# Recognition of ribosomal protein uL29 by a minibinder

The target is the bacterial large ribosomal subunit protein uL29.

Target sequence: MDPKELRELSISELRDKHKEYKEELFNLRFQNAIGQLSNSGRIREVKKTIARILTIITEKEAGMERAEARR

Starting binder sequence: SDSKEQELLELLKSEGLKGIVEGPPVMLAVAIEAADDDIASEKAAIKSSKGLPKLHKRAKENLAKYERIKELAEELAAQ

All structures and effects on binding are computed rather than measured.

## Helix 2 and the target's K22, F26 and R29

The first variant, D38Q+S41M, is predicted to bind far more weakly than the starting design, which serves as the baseline. In binder helix 2, D38 forms a salt bridge with target K22, whereas neutral Q38 finds no lasting partner. Position 41 only grazes target L54, as serine or methionine. The lost charge pair is the likelier cause, although the two mutations are not tested separately.

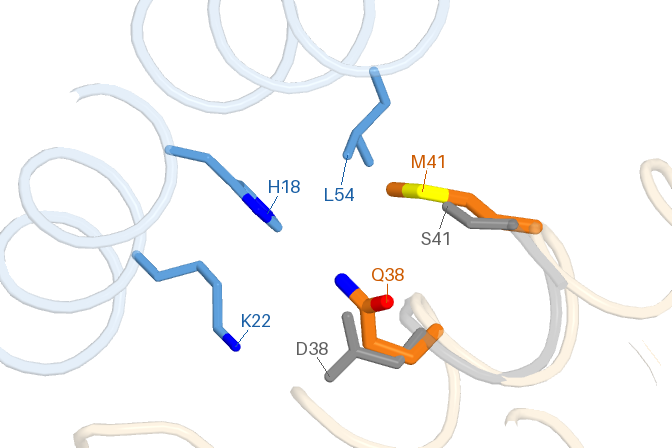
D38Q+S41M near target H18, K22 and L54, with old side chains in gray, new ones in orange and target residues in blue. The close-ups each come from a single predicted structure, whose polar contacts are dashed; a bond that most other predictions lack is treated as absent in the text.

With V30E, predicted binding is weaker. Binder V30 rests against target F26 and R29, and glutamate keeps both contacts while also reaching target F30. It forms no salt bridge with R29, however, so it probably pays for placing a charge beside aromatic rings and gets little in return.

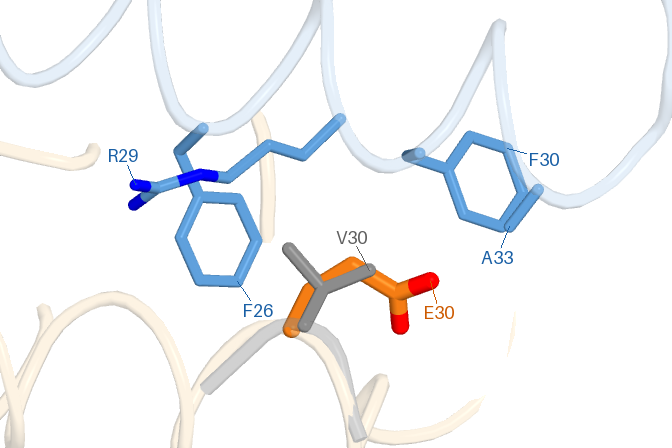
V30E among target F26, R29, F30 and A33.

A31V+D37N is also predicted to bind more weakly. Valine turns a glancing contact with target F26 into proper packing, but asparagine gives up the salt bridge between binder D37 and target R29. Since asparagine is nearly the same size as aspartate, the missing charge is a plausible cause, though the valine may contribute.

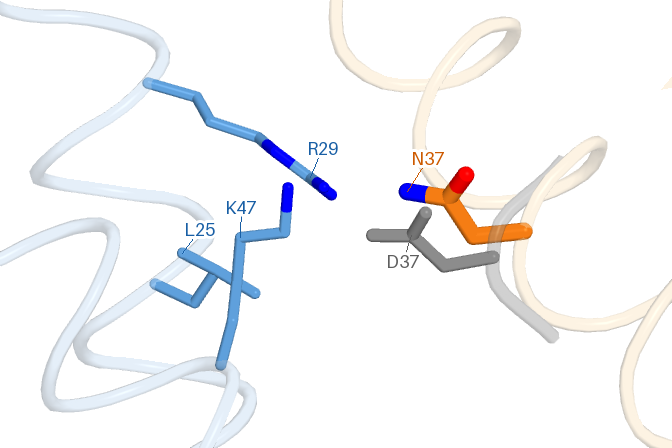
D37N with target L25, R29 and K47.

For V30Y+E33F, predicted binding is far weaker. The tyrosine adds hydrogen bonds to the target backbone at R29 and F30. Meanwhile, binder F33 lies against target R29 without the salt bridge that E33 makes, and binder L17 loses its packing with target F26. The new hydrogen bonds apparently cannot offset the lost charge pair, the added bulk, or both.

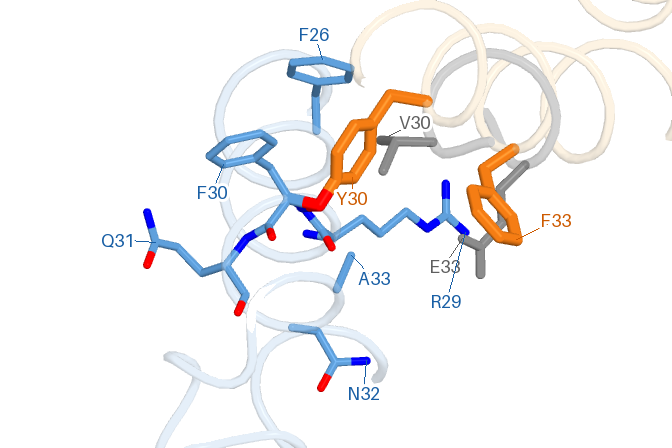
V30Y+E33F beside target F26, R29, F30 and A33.

The variant E33F+D37H+S41D+L55K is predicted to bind much more weakly. It removes both acids that pair with target R29 and puts a charge in place of binder L55, which sits against target E61 and A62. Either change could be costly, but the variant cannot be placed reliably on the target, so its new contacts are unknown.

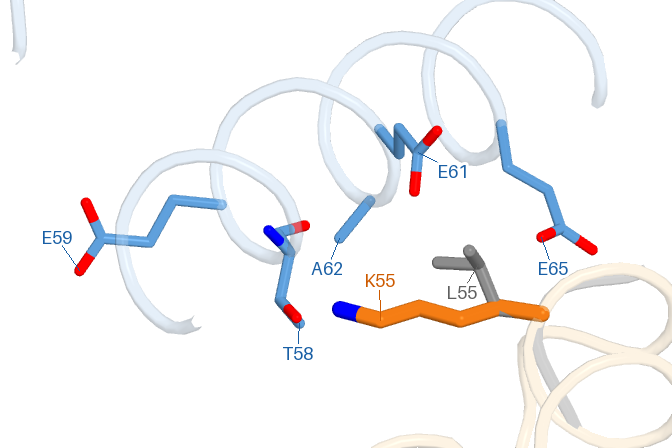
L55K near target T58, E61, A62 and E65, with the variant laid onto the baseline's pose.

## The loop and helix 2 around target F26

L17Q leaves predicted binding about the same, and the baseline stays. In the binder loop, L17 lies against target E23 and F26, while glutamine merely brushes K22 and F26. The leucine's packing therefore seems dispensable.

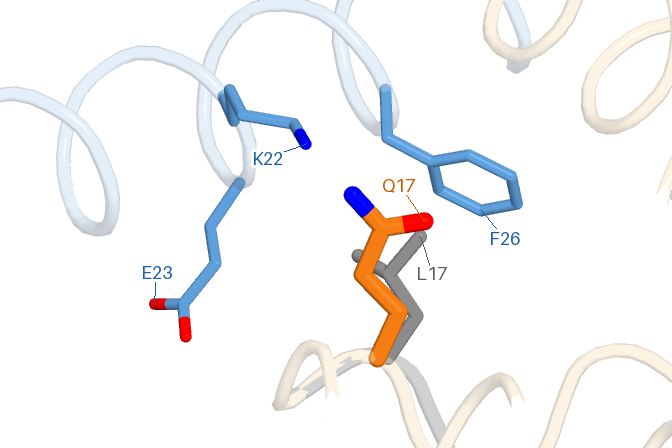
L17Q with target K22, E23 and F26.

With A31P+D37N, predicted binding is far weaker. The bridge from binder D37 to target R29 disappears again, although P31 packs against target F26 and binder M27 gains contact with target A33. The loss is larger than with A31V+D37N, which points to an added cost of proline. It lacks a backbone amide hydrogen and probably disturbs helix 2.

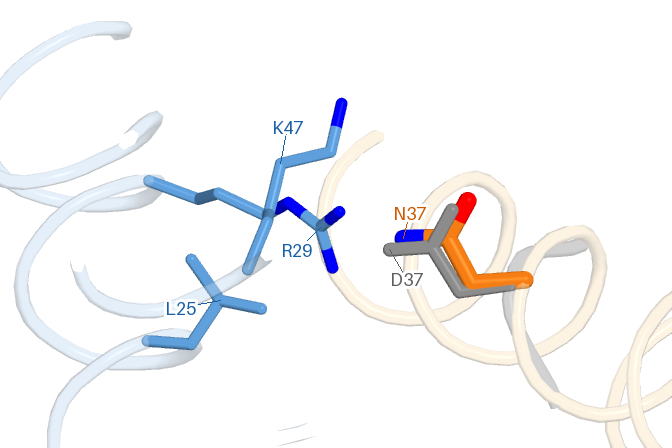
D37N in the neighborhood of target L25, R29 and K47.

L17I+G19S is predicted to bind more tightly and becomes the baseline. Isoleucine keeps leucine's contacts with target E23 and F26, and serine, like the glycine it replaces, has no consistent partner in this model. Nearby, binder V21 gains packing against target F30. A branched side chain and one less glycine may steady the loop, but neither mutation can be credited alone.

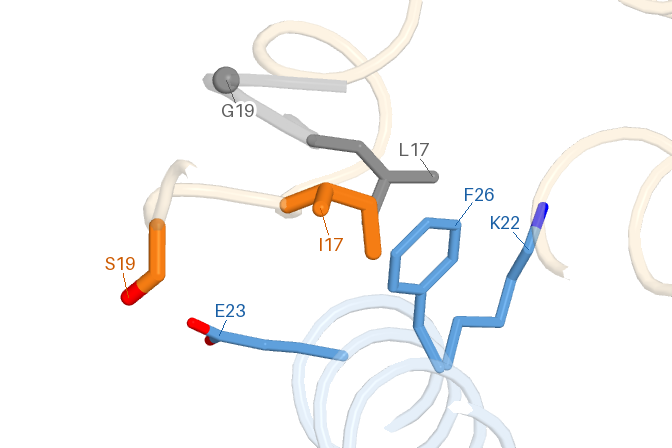
L17I+G19S beside target K22, E23 and F26.

Adding A34Q makes predicted binding stronger, and the mutation is carried forward. Alanine scarcely reaches target R29. Glutamine hydrogen-bonds to that arginine and to the target backbone at K22 and F26, and it packs against L25 and F26. Its length and polar amide appear to put unused space to work, outweighing the loss of contact between binder I17 and target E23.

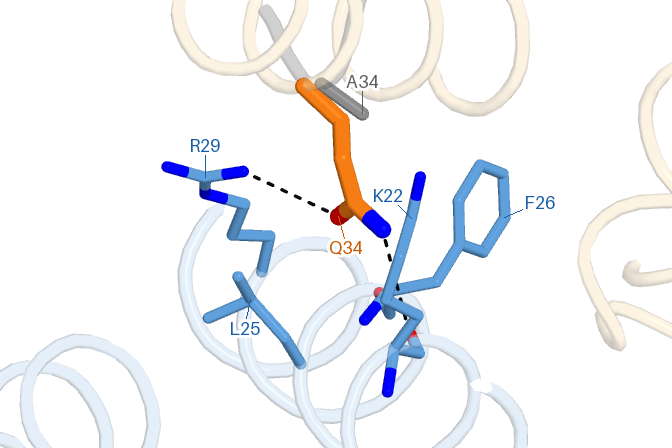
A34Q among target K22, L25, F26 and R29.

## Helices 1 and 3 and the patch around target F30

E15R+A31G+P53K+R58E is predicted to bind far more weakly than this new baseline. Reversing the charge at binder position 15 removes a salt bridge with target K22, and the reversal at 58 replaces a bridge to target E61 with two acids side by side. Binder K53 gains a backbone hydrogen bond to target E65, but packing around target F30 and I34 thins overall. The reversals are the obvious suspects, though glycine may also loosen helix 2.

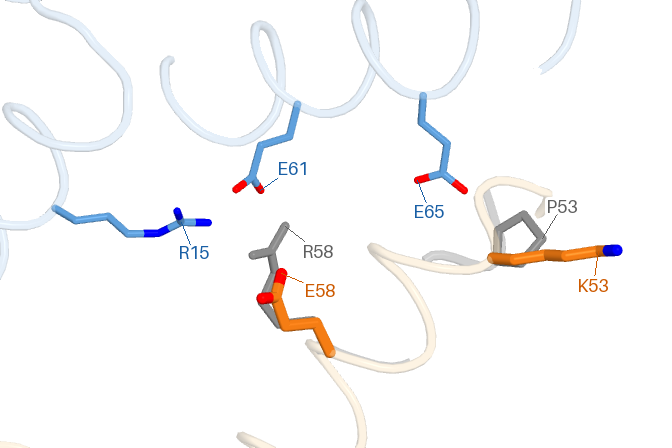
P53K+R58E with target R15, E61 and E65.

Predicted binding is weaker for E22N+R58P. Binder position 22 gives up only a marginal contact with target F30, whereas position 58 loses its bridge to target E61. Binder L55 gains packing with target T58 but loses its backbone hydrogen bond to E65, and binder L52 parts from target R66. These shifts suggest that proline distorts helix 3 as well as removing a charge.

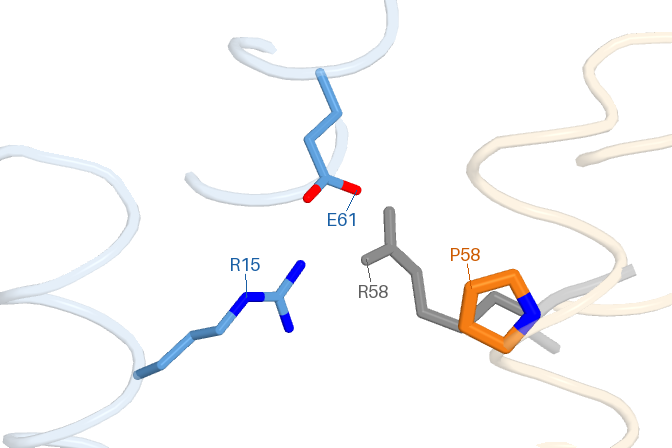
R58P near target R15 and E61.

The variant S14W+G23R+V30F+L55I is predicted to bind much more weakly. Contacts at binder positions 14 and 55 are unchanged, and R23 finds no stable partner. The new phenylalanine extends to target A33, and some packing is gained elsewhere, but binder V21 and V26 lose target F30 and I34, respectively. Crowding at position 30 would fit the earlier replacements there, although any of the four mutations could contribute.

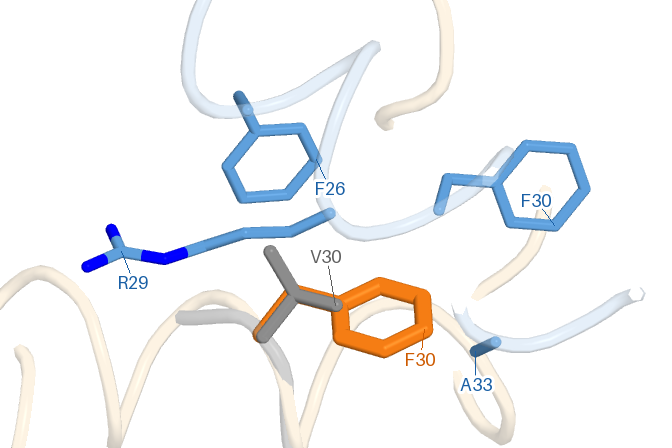
V30F with target F26, R29, F30 and A33.

E15D makes no appreciable difference to predicted binding, so the baseline is retained. Aspartate preserves the salt bridge to target K22 despite being shorter. Charge seems to matter more than reach at this position.

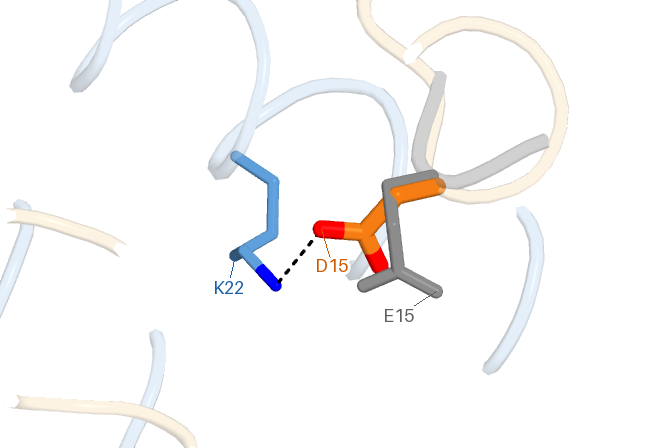
E15D beside target K22.

With I17K+M27L+E33D+R58G, the binder is predicted to bind more weakly. Its K17 still lies against target F26, and L27 adds contact with target F30. However, D33 fails to keep the bridge to target R29, G58 loses the one to target E61, and binder V21 and V26 shed packing contacts. Shortening an acid thus appears less acceptable at 33 than at 15, though its share of the loss is unknown.

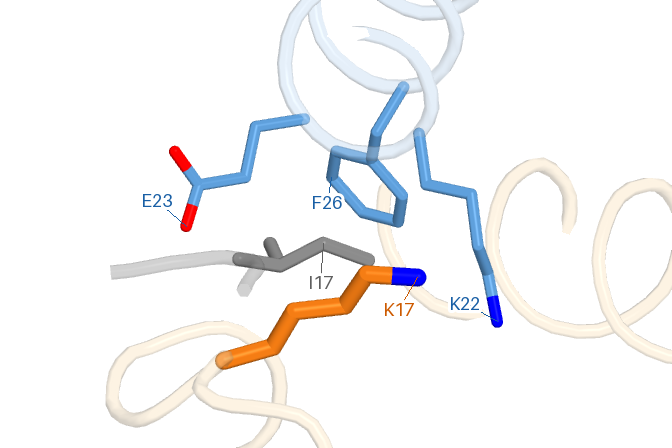
I17K near target K22, E23 and F26.

For E15D+P24N+V26T+K54R, predicted binding is stronger, and all four mutations enter the baseline. Binder D15 keeps the bridge to target K22, and R54 repeats lysine's contacts with target E65 and E68. Binder N24 now packs against target F30 while V21 lets go of it, and T26 holds F30 but loses target I34. E15D alone is neutral, so the gain probably involves the other mutations, but the contacts do not clearly explain it.

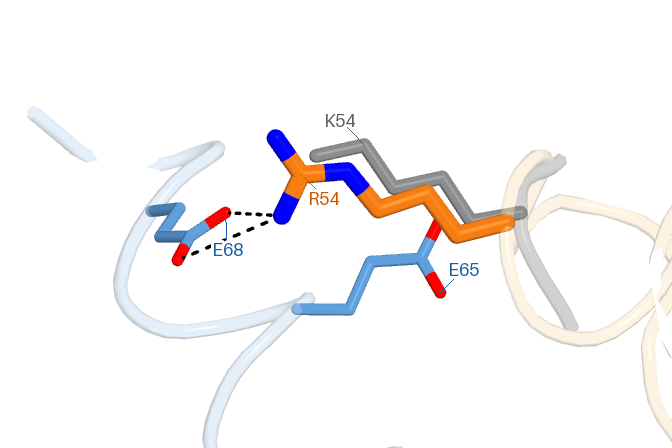
K54R with target E65 and E68.

R54V leaves predicted binding essentially unchanged and is not adopted. Valine loses the salt bridge to target E68 but keeps the packing and backbone hydrogen bond with E65. Binder Q34 also loses its packing with target K22. The E68 bridge seems to add little, as is common for charge pairs exposed to water.

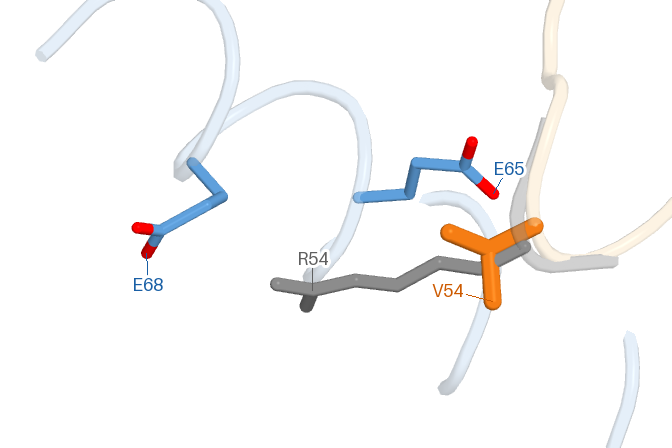
R54V beside target E65 and E68.

M27K+A31I+Q34Y+L52N is predicted to bind far more weakly. In the baseline, binder M27, A31 and Q34 all meet target F26, while L52 rests against target E65 and R66. The mutations bring charge and bulk to the F26 patch, remove the glutamine's amide and make a hydrophobic loop position polar. No dependable model of the complex emerges, so these remain only possible causes.

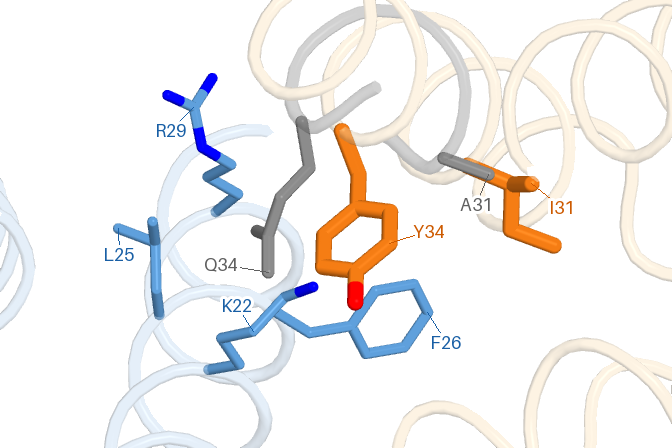
A31I+Q34Y near target K22, L25, F26 and R29.

## The interface as a whole

The best design carries E15D+L17I+G19S+P24N+V26T+A34Q+K54R and is predicted to bind far more tightly than the starting design.

Final binder sequence: SDSKEQELLELLKSDGIKSIVEGNPTMLAVAIEQADDDIASEKAAIKSSKGLPRLHKRAKENLAKYERIKELAEELAAQ

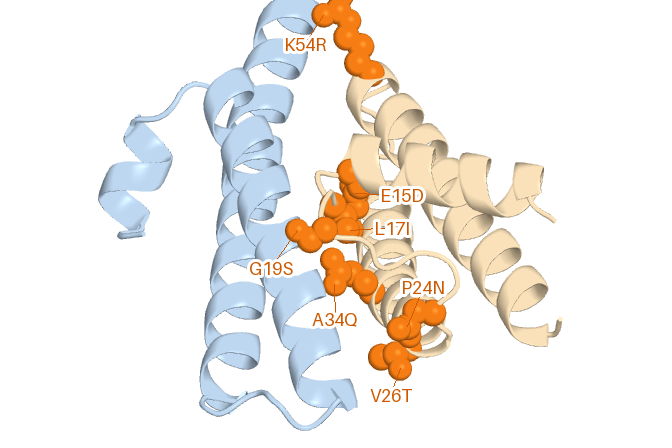
The final complex, with the target in pale blue, the binder in pale orange and side chains that differ from the start as orange spheres.

The predictions favor a binder that covers target F26 and F30 with compact side chains and meets the neighboring K22 and R29 with acids. Helix 2 carries most of this interface. Its V30 outperforms every variant with a larger or charged residue there, and M27 and A31 complete the packing against F26. Glutamine at 34, the only mutation to strengthen predicted binding on its own, adds hydrogen bonds to the target backbone and R29. Binder E33 and D37 pair with R29, while D38 and either acid at position 15 pair with K22.

In the binder's first loop, I17 packs against target F26, N24 meets target F30, and S19 hydrogen-bonds to target E23 in the final model. At the other patch, binder L52 and L55 supply nonpolar packing along the target's E61 to R66 stretch, and R58 offers a positive charge to E61. Binder positions 17 and 54 appear comparatively tolerant.

The predictions disfavor proline within the binder's helices, bulk or charge at its position 30, and loss of the salt bridges to target K22, R29 and E61, although most of that evidence comes from combined mutations. New contacts gained alongside the loss of one of those bridges never restore predicted binding in these variants.